A protein surface that mixes acidic side chains, arginines and histidines poses an awkward chemical problem: a binder must cover it while making up for the water it displaces from those polar groups. The site here, mostly strands and loops, belonged to a cysteine dioxygenase from Alphaproteobacteria, and the binder was a nanobody of 119 residues. All structures were predicted, and every statement about binding came from computation on those models, not from measurement.

Target sequence: MTVTLESLADEIRTALTSDPGPGGKDTVCKIVSKALLDKEFVAAHLKDRADGEHPREVLFEDPDLGFCICGHVYAGSAHGEPHDHGSSWAIYGQATGETEMTDWKIVKQGSDAQPKLVEKERTYTLVPGDAHFYDVGDVHSPSREAPVKLIRIEGANLDEVQRSNIKAA

Starting nanobody: QVQLVESGGGLVQAGGTLKLSCAASGSTSSIKYMAWYRQAPGKQRELVASIDSFPMRSYADSVKGRFTISKDNAENTLYLRMNSLKPEDTAVYYCKAVTSISGINYDYWGQGTQVTVSS

Folding the sequences together gives this model.
């Protein structure tokens, strides 16, 4: 059966409605992992981009729960600083290529005037089919040496969410 | 509704350094992605470096290790520090910003600043 944006959104909505806590997000990770193995779905929604095209596209926004399905396509290497998603959670679904992800632990809480200070905790690789949940406040940084395609599920549209001020210790 | 003004270009000897600036004004809170492009005579415009709101940074292979992109969010200014400049870096450099409003992306471009690297 071929995954569509509508069928994926329906499964996600059902999982989150059935369990709004971490168990529901674990279920969404399994749903996303299955969708990532659907080559037609990936090809339809994660098209190649020219160098310098903005990597992010909001593919779907749920009118009831506010979660988003987003596509991220990086045509070359890209390296992120440690960040969180502010008041939102996110799921990173690796569709093509590989992402080296680093998780960071908070060693000093911040304030409006002072950044959170973080130190590396662990590094791991997301390979095609992997889906990983990052809860509110989880700090991570992706690194990519080659082109990648991702599906992201975001608790809210991250273009509208203010991120925390974070600095590596 | 975003305006971009580049500055900092000029004539420099090979091996030299320049710092380009791109000041953004208008509806800057909607900017989610900024980039530097360049266009040499007779060539197509090409990406040099980019930074998004996470932030994620990207560089063209030809400039890795020599160029650094950064952004001052308080001043809404994008920078490109260019070290170890080569004659091949001679081009007009353009600033690009992408805004996202209600899930729709909009592109904005500056008018460009000339960088000339003499051998």

Residues were numbered sequentially along each chain, not by an antibody scheme. In the starting model, the nanobody's CDR1 and nearby framework lay against target residues 51 to 55, its CDR2 ran alongside target residues 77 to 81, and its CDR3 reached target H54, R56 and D159.

The first design carried S100V in CDR3, where the serine had rested against target D159 and hydrogen-bonded to it. It was predicted to bind more tightly and became the best design so far. The valine only grazed target H54 and D159, and several contacts elsewhere dropped out, including the hydrogen bond from binder N105 to the target R56 backbone. The contacts did not explain the gain, though they suggested that the serine's hydrogen bond had been dispensable.

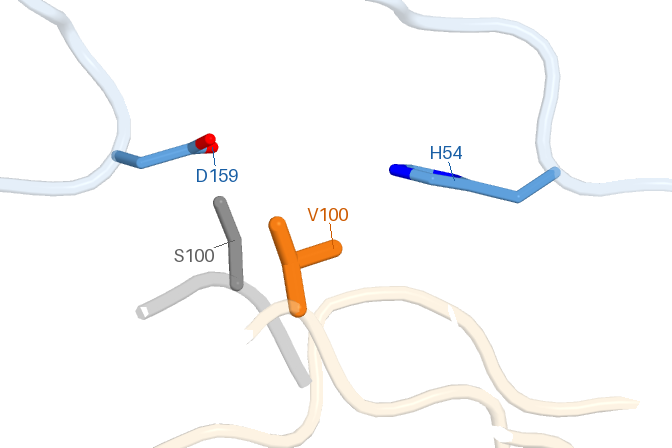
S100V beside target H54 and D159, with the old side chain in gray, the new one in orange and target residues in blue. Throughout, dashed lines are the polar contacts of just the one model drawn; some don't hold up in repeat predictions, and the text doesn't count them.

N105Q lengthened a CDR3 amide that now made only glancing contact with target H54. The design ranked about level with the best so far, and the substitution was not kept. Glutamine lay against target H54 and hydrogen-bonded to the target R56 backbone, while binder F54 lost contact with target L158. The extra reach apparently brought no net benefit.

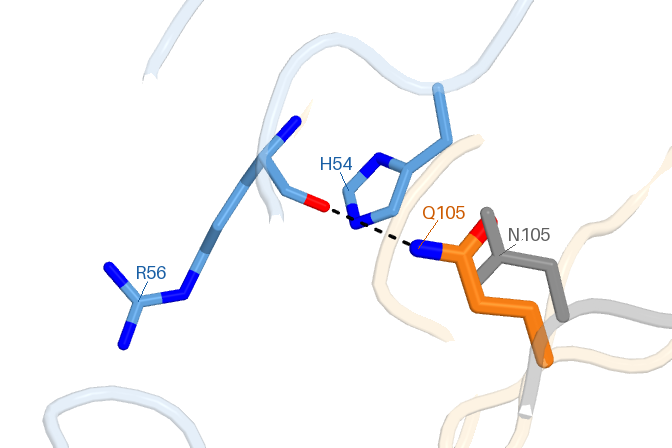
N105Q with target H54 and R56.

Y33Q+M56N changed CDR1 and CDR2 together. Binder Y33 had covered target G52, E53, H54 and P55 and hydrogen-bonded to the G52 backbone, while binder M56 had nestled among target Y74, A78, H79, G80 and P142. The pair underperformed severely in silico, and no reliable bound arrangement emerged. Replacing an aromatic ring and a flexible nonpolar chain with small polar amides probably removed much of the packing, but the loss could not be divided between them.

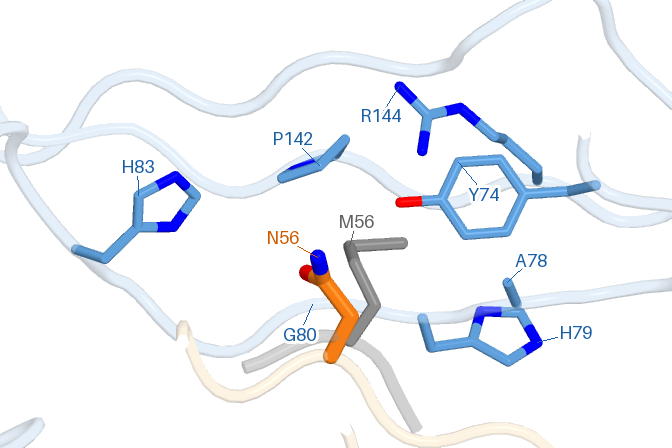
M56N, superimposed on the earlier design's pose, with target Y74, A78, H79, G80, H83, P142 and R144.

F54Y added a hydroxyl to a CDR2 ring that had sat against target R56, H72, R152, L158 and R163. This was computed to be unfavorable. The tyrosine hydrogen-bonded to target R152 and touched H72, H83 and R163, but no longer packed against R56 or L158; binder P55 picked up contact with target E81. The new bond may not have repaid the cost of shifting the ring and stripping water from the hydroxyl.

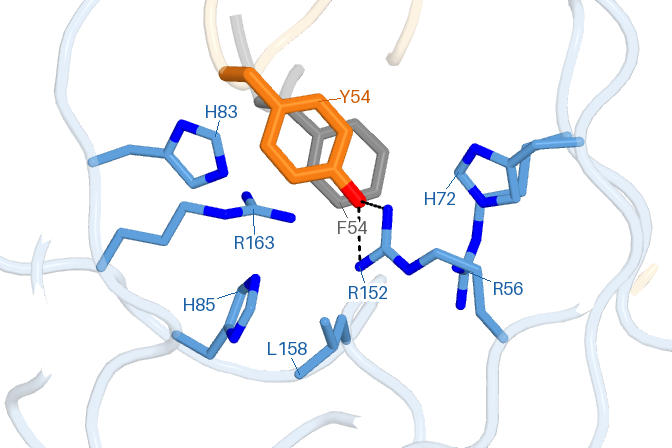
F54Y among target R56, H72, H83, H85, R152, L158 and R163.

R57S+V100F came next. Binder R57 in CDR2 had lain against target E81, forming a salt bridge with it, and had paired backbone to backbone with target H79; binder V100 had only brushed target H54 and D159. The design was predicted to bind far more weakly, and the model could not place it with confidence. Serine could not supply the salt bridge, and phenylalanine may have been too bulky for its position. Either or both could have been responsible.

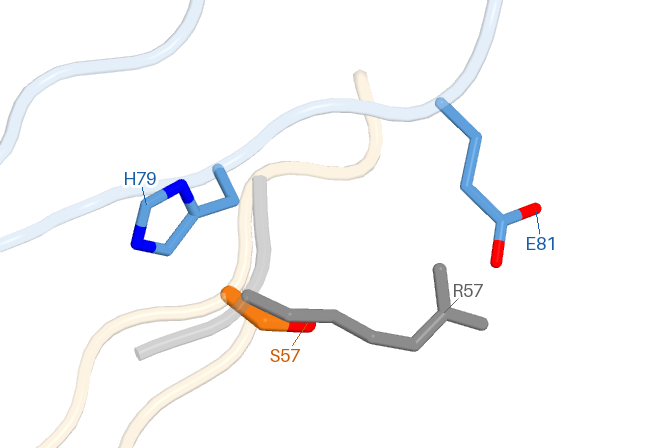
R57S with target H79 and E81.

F54K put a flexible, positively charged chain in place of the binder ring that contacted target R56, H72, R152, L158 and R163. It ranked far lower than the best design so far, with no dependable docking geometry. A likely reason was electrostatic: the lysine would have brought its charge into a patch already lined with arginines, while giving up the ring's nonpolar surface.

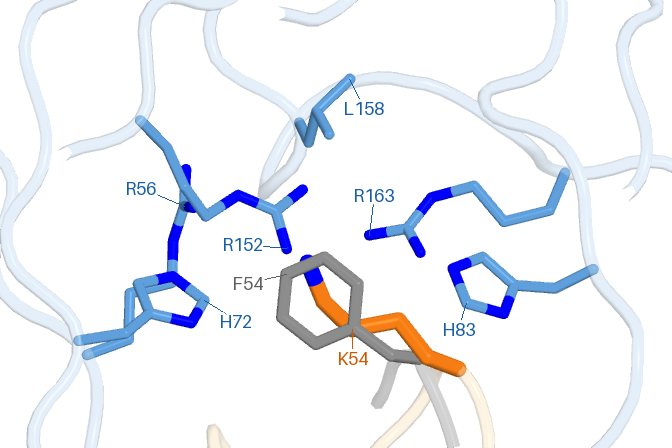
F54K, superimposed on the earlier design's pose, with target R56, H72, H83, R152, L158 and R163.

F54V+S58G shortened the same phenylalanine and also removed a CDR2 serine side chain, at a position that had hydrogen-bonded to the target S77 backbone. This design outperformed the best so far in silico, and both substitutions were carried forward. Valine packed against target H83, and glycine barely met target S77. Nearby, binder S53 gained a hydrogen bond to target R163, binder Y59 gained a backbone hydrogen bond to target S77, and binder P55 settled against target E81. Binder M56 lost contact with target Y74, and binder K64 lost its bond to S77. The smaller residues may have let CDR2 reseat itself, although neither could be credited alone.

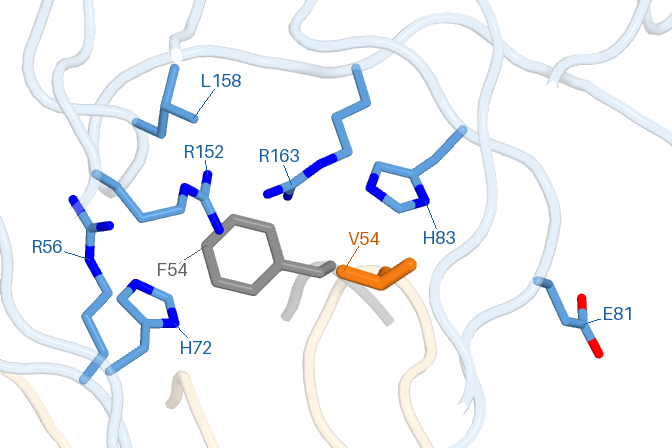
F54V with target R56, H72, E81, H83, R152, L158 and R163.

Y59H exchanged the ring of the CDR2 residue that had just acquired the backbone hydrogen bond to target S77. The substitution was expected to hurt a great deal. Histidine kept that bond, so the contacts left the drop unexplained. The tyrosine may have supported the nanobody's own structure in a way that a smaller, more polar ring could not.

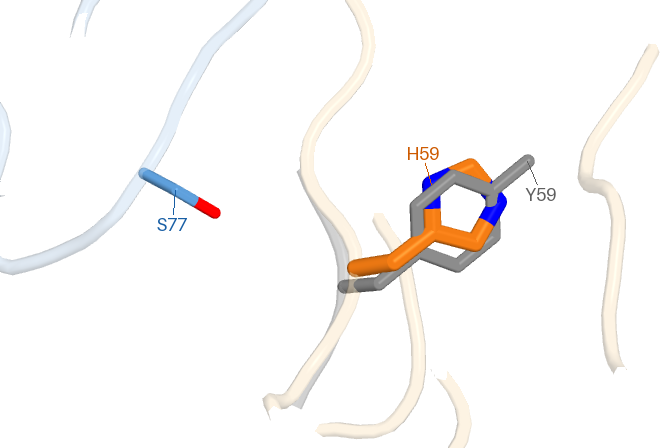
Y59H beside target S77.

Y33I placed a branched aliphatic side chain where the binder's tyrosine had spanned target G52 through P55 and hydrogen-bonded to the G52 backbone. Predicted binding was much weaker. Isoleucine reached only target H54. Binder K32 and V100 also packed against that histidine, but K32 lost its hold on target D159, and binder Y37 lost its hydrogen bond to the target G52 backbone. Nonpolar character alone seemed insufficient here; the tyrosine's broad face and hydroxyl probably helped align its neighbors too.

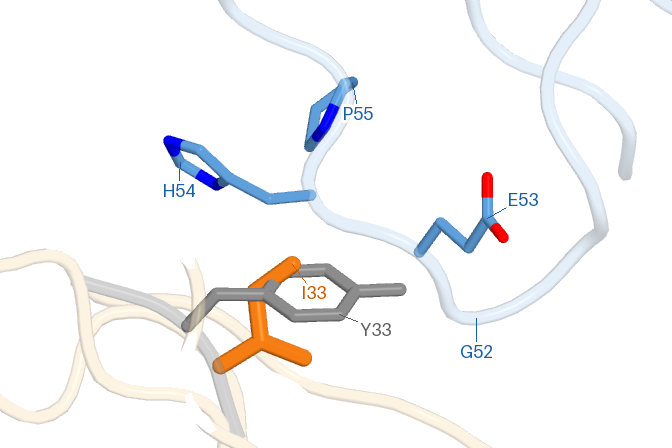
Y33I against target G52, E53, H54 and P55.

V54G removed the binder side chain that had been resting on target H83. The design ranked lower. Glycine made only slight contact with target R163, and binder S53 lost its hydrogen bond to that arginine, although binder P55 now touched target H83 and binder K64 again bonded to target S77. Together with the tyrosine and lysine results, this suggested that the position was best served by some nonpolar bulk. Glycine may also have made the loop too flexible.

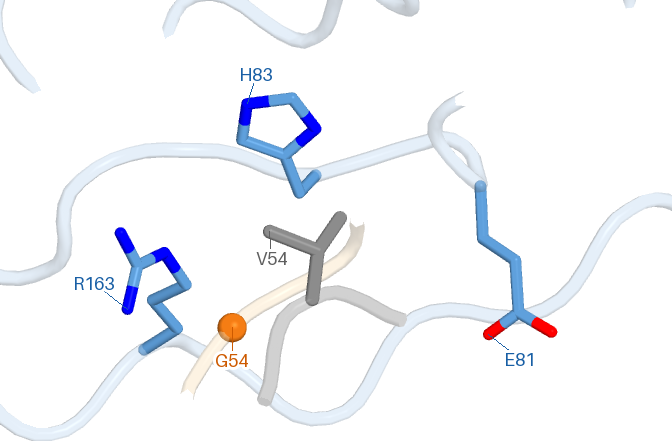
V54G with target E81, H83 and R163.

K32A truncated a CDR1 lysine that had lain along target D159 and hydrogen-bonded to its backbone. The result was computed to be unfavorable. Alanine lost both interactions and merely skimmed target H54. The lysine's length was probably needed to span the gap, and its positive charge may have suited the nearby aspartate.

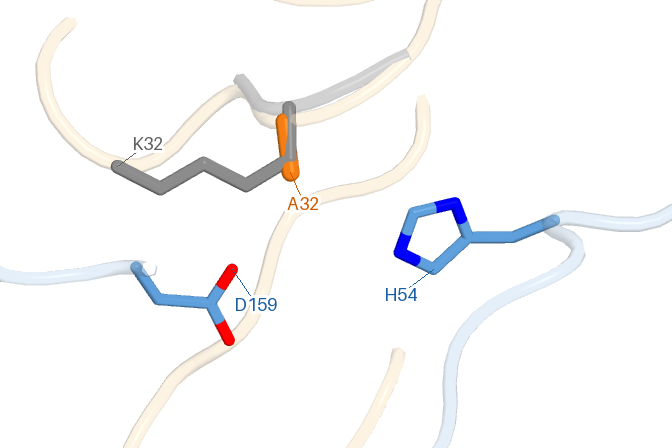
K32A with target H54 and D159.

P55I replaced the CDR2 proline that packed against target E81 and shared a backbone hydrogen bond with it. The design underperformed by a wide margin in silico. Isoleucine preserved both interactions, while binder V54 gained contact with target R163 and binder S53 lost its hydrogen bond there. These small shifts hardly accounted for so large a drop. Proline restricts its own backbone, and that stiffness may have held the turn in a shape suited to the target.

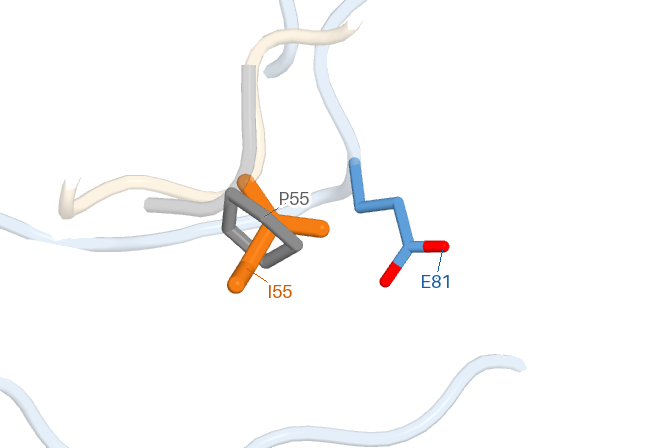
P55I beside target E81.

Y33K offered a long, charged side chain in place of the binder tyrosine covering target G52, E53, H54 and P55. It was predicted to bind much more weakly, and no trustworthy complex was obtained. Lysine might in principle have paired with target E53, but, like isoleucine and glutamine, it lacked a flat aromatic face. That shared deficit plausibly explained why every design without this tyrosine fared badly.

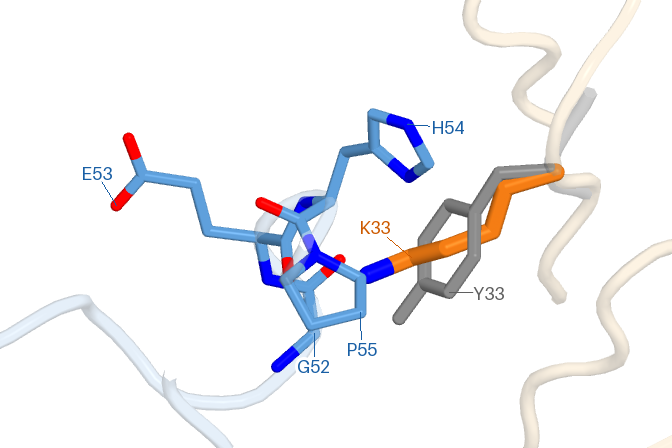
Y33K, superimposed on the earlier design's pose, with target G52, E53, H54 and P55.

G103N added a side chain at a CDR3 position that had made no consistent contact with the target. It was expected to help, and the design became the best so far. Asparagine packed against target V58 and hydrogen-bonded to target E61 and N157. An amide can both donate and accept hydrogen bonds, which probably suited this polar patch and extended the interface without sacrificing existing contacts.

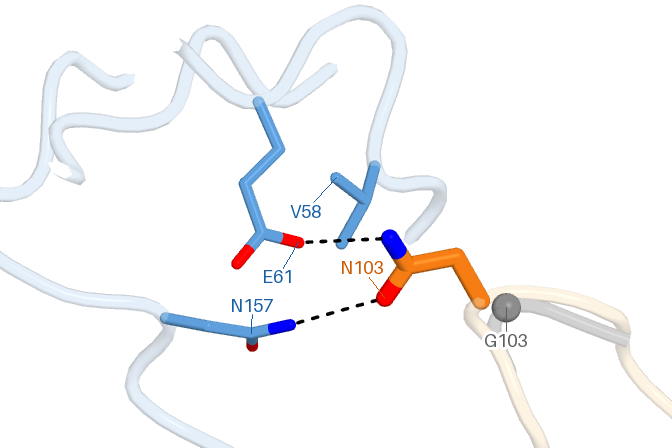
G103N with target V58, E61 and N157.

V98I added a carbon to a CDR3 side chain that leaned on target H54. This design ranked lower and was set aside. Isoleucine still packed against the histidine, and binder N105 joined it there, but binder Y33 lost its hydrogen bond to the target G52 backbone and its contact with target E53. The added bulk seemed to nudge the tyrosine out of position.

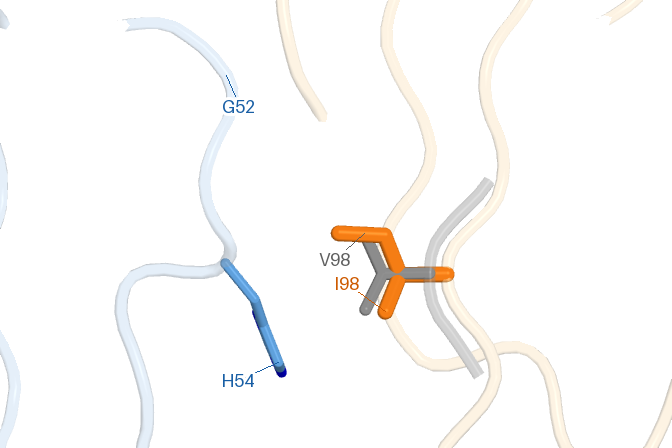
V98I with target G52 and H54.

The best design overall carried F54V+S58G+S100V+G103N. It ranked far higher than the starting nanobody, and its interface was predicted with confidence.

Final nanobody: QVQLVESGGGLVQAGGTLKLSCAASGSTSSIKYMAWYRQAPGKQRELVASIDSVPMRGYADSVKGRFTISKDNAENTLYLRMNSLKPEDTAVYYCKAVTVISNINYDYWGQGTQVTVSS

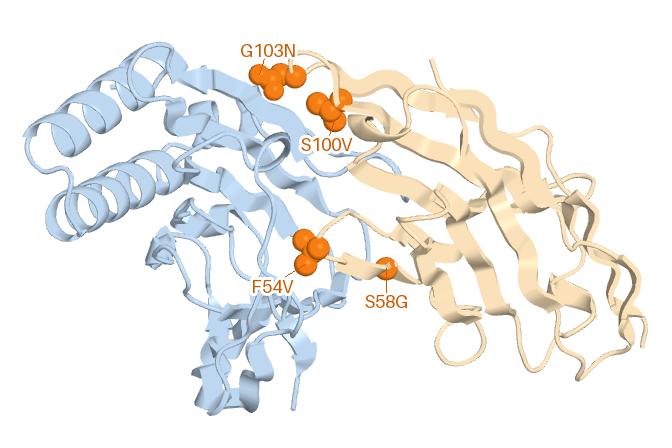
The whole final complex, with the target in pale blue, the nanobody in pale orange and the side chains that differ from the start as orange spheres.

The predictions favored a binder that covered target G52 through P55 with a tyrosine at position 33, flanked by valine at 98 against target H54 and lysine at 32 reaching target D159. Binder Y37, L47 and K96 also met this target loop at D51 or G52, but were never varied. In CDR2, the models favored a small nonpolar side chain at 54 against target H83, proline at 55 and tyrosine at 59, with glycine at 58 tested only alongside valine at 54. Binder M56, packed near target P142, and binder R57, paired with target E81, appeared worth keeping, though each was changed only in a double substitution. In CDR3, the predictions favored valine over serine at 100 and an asparagine at 103 to engage target E61 and N157.

The changes to avoid, by the same predictions, were losing the aromatic ring at binder position 33, shortening K32, crowding position 98, and putting a positive charge, a tyrosine or no side chain at 54 beside the target's arginines. Replacing binder P55 or Y59 was computed to be costly even when their direct contacts survived, so preserving the shape of CDR2 probably mattered as much as adding hydrogen bonds.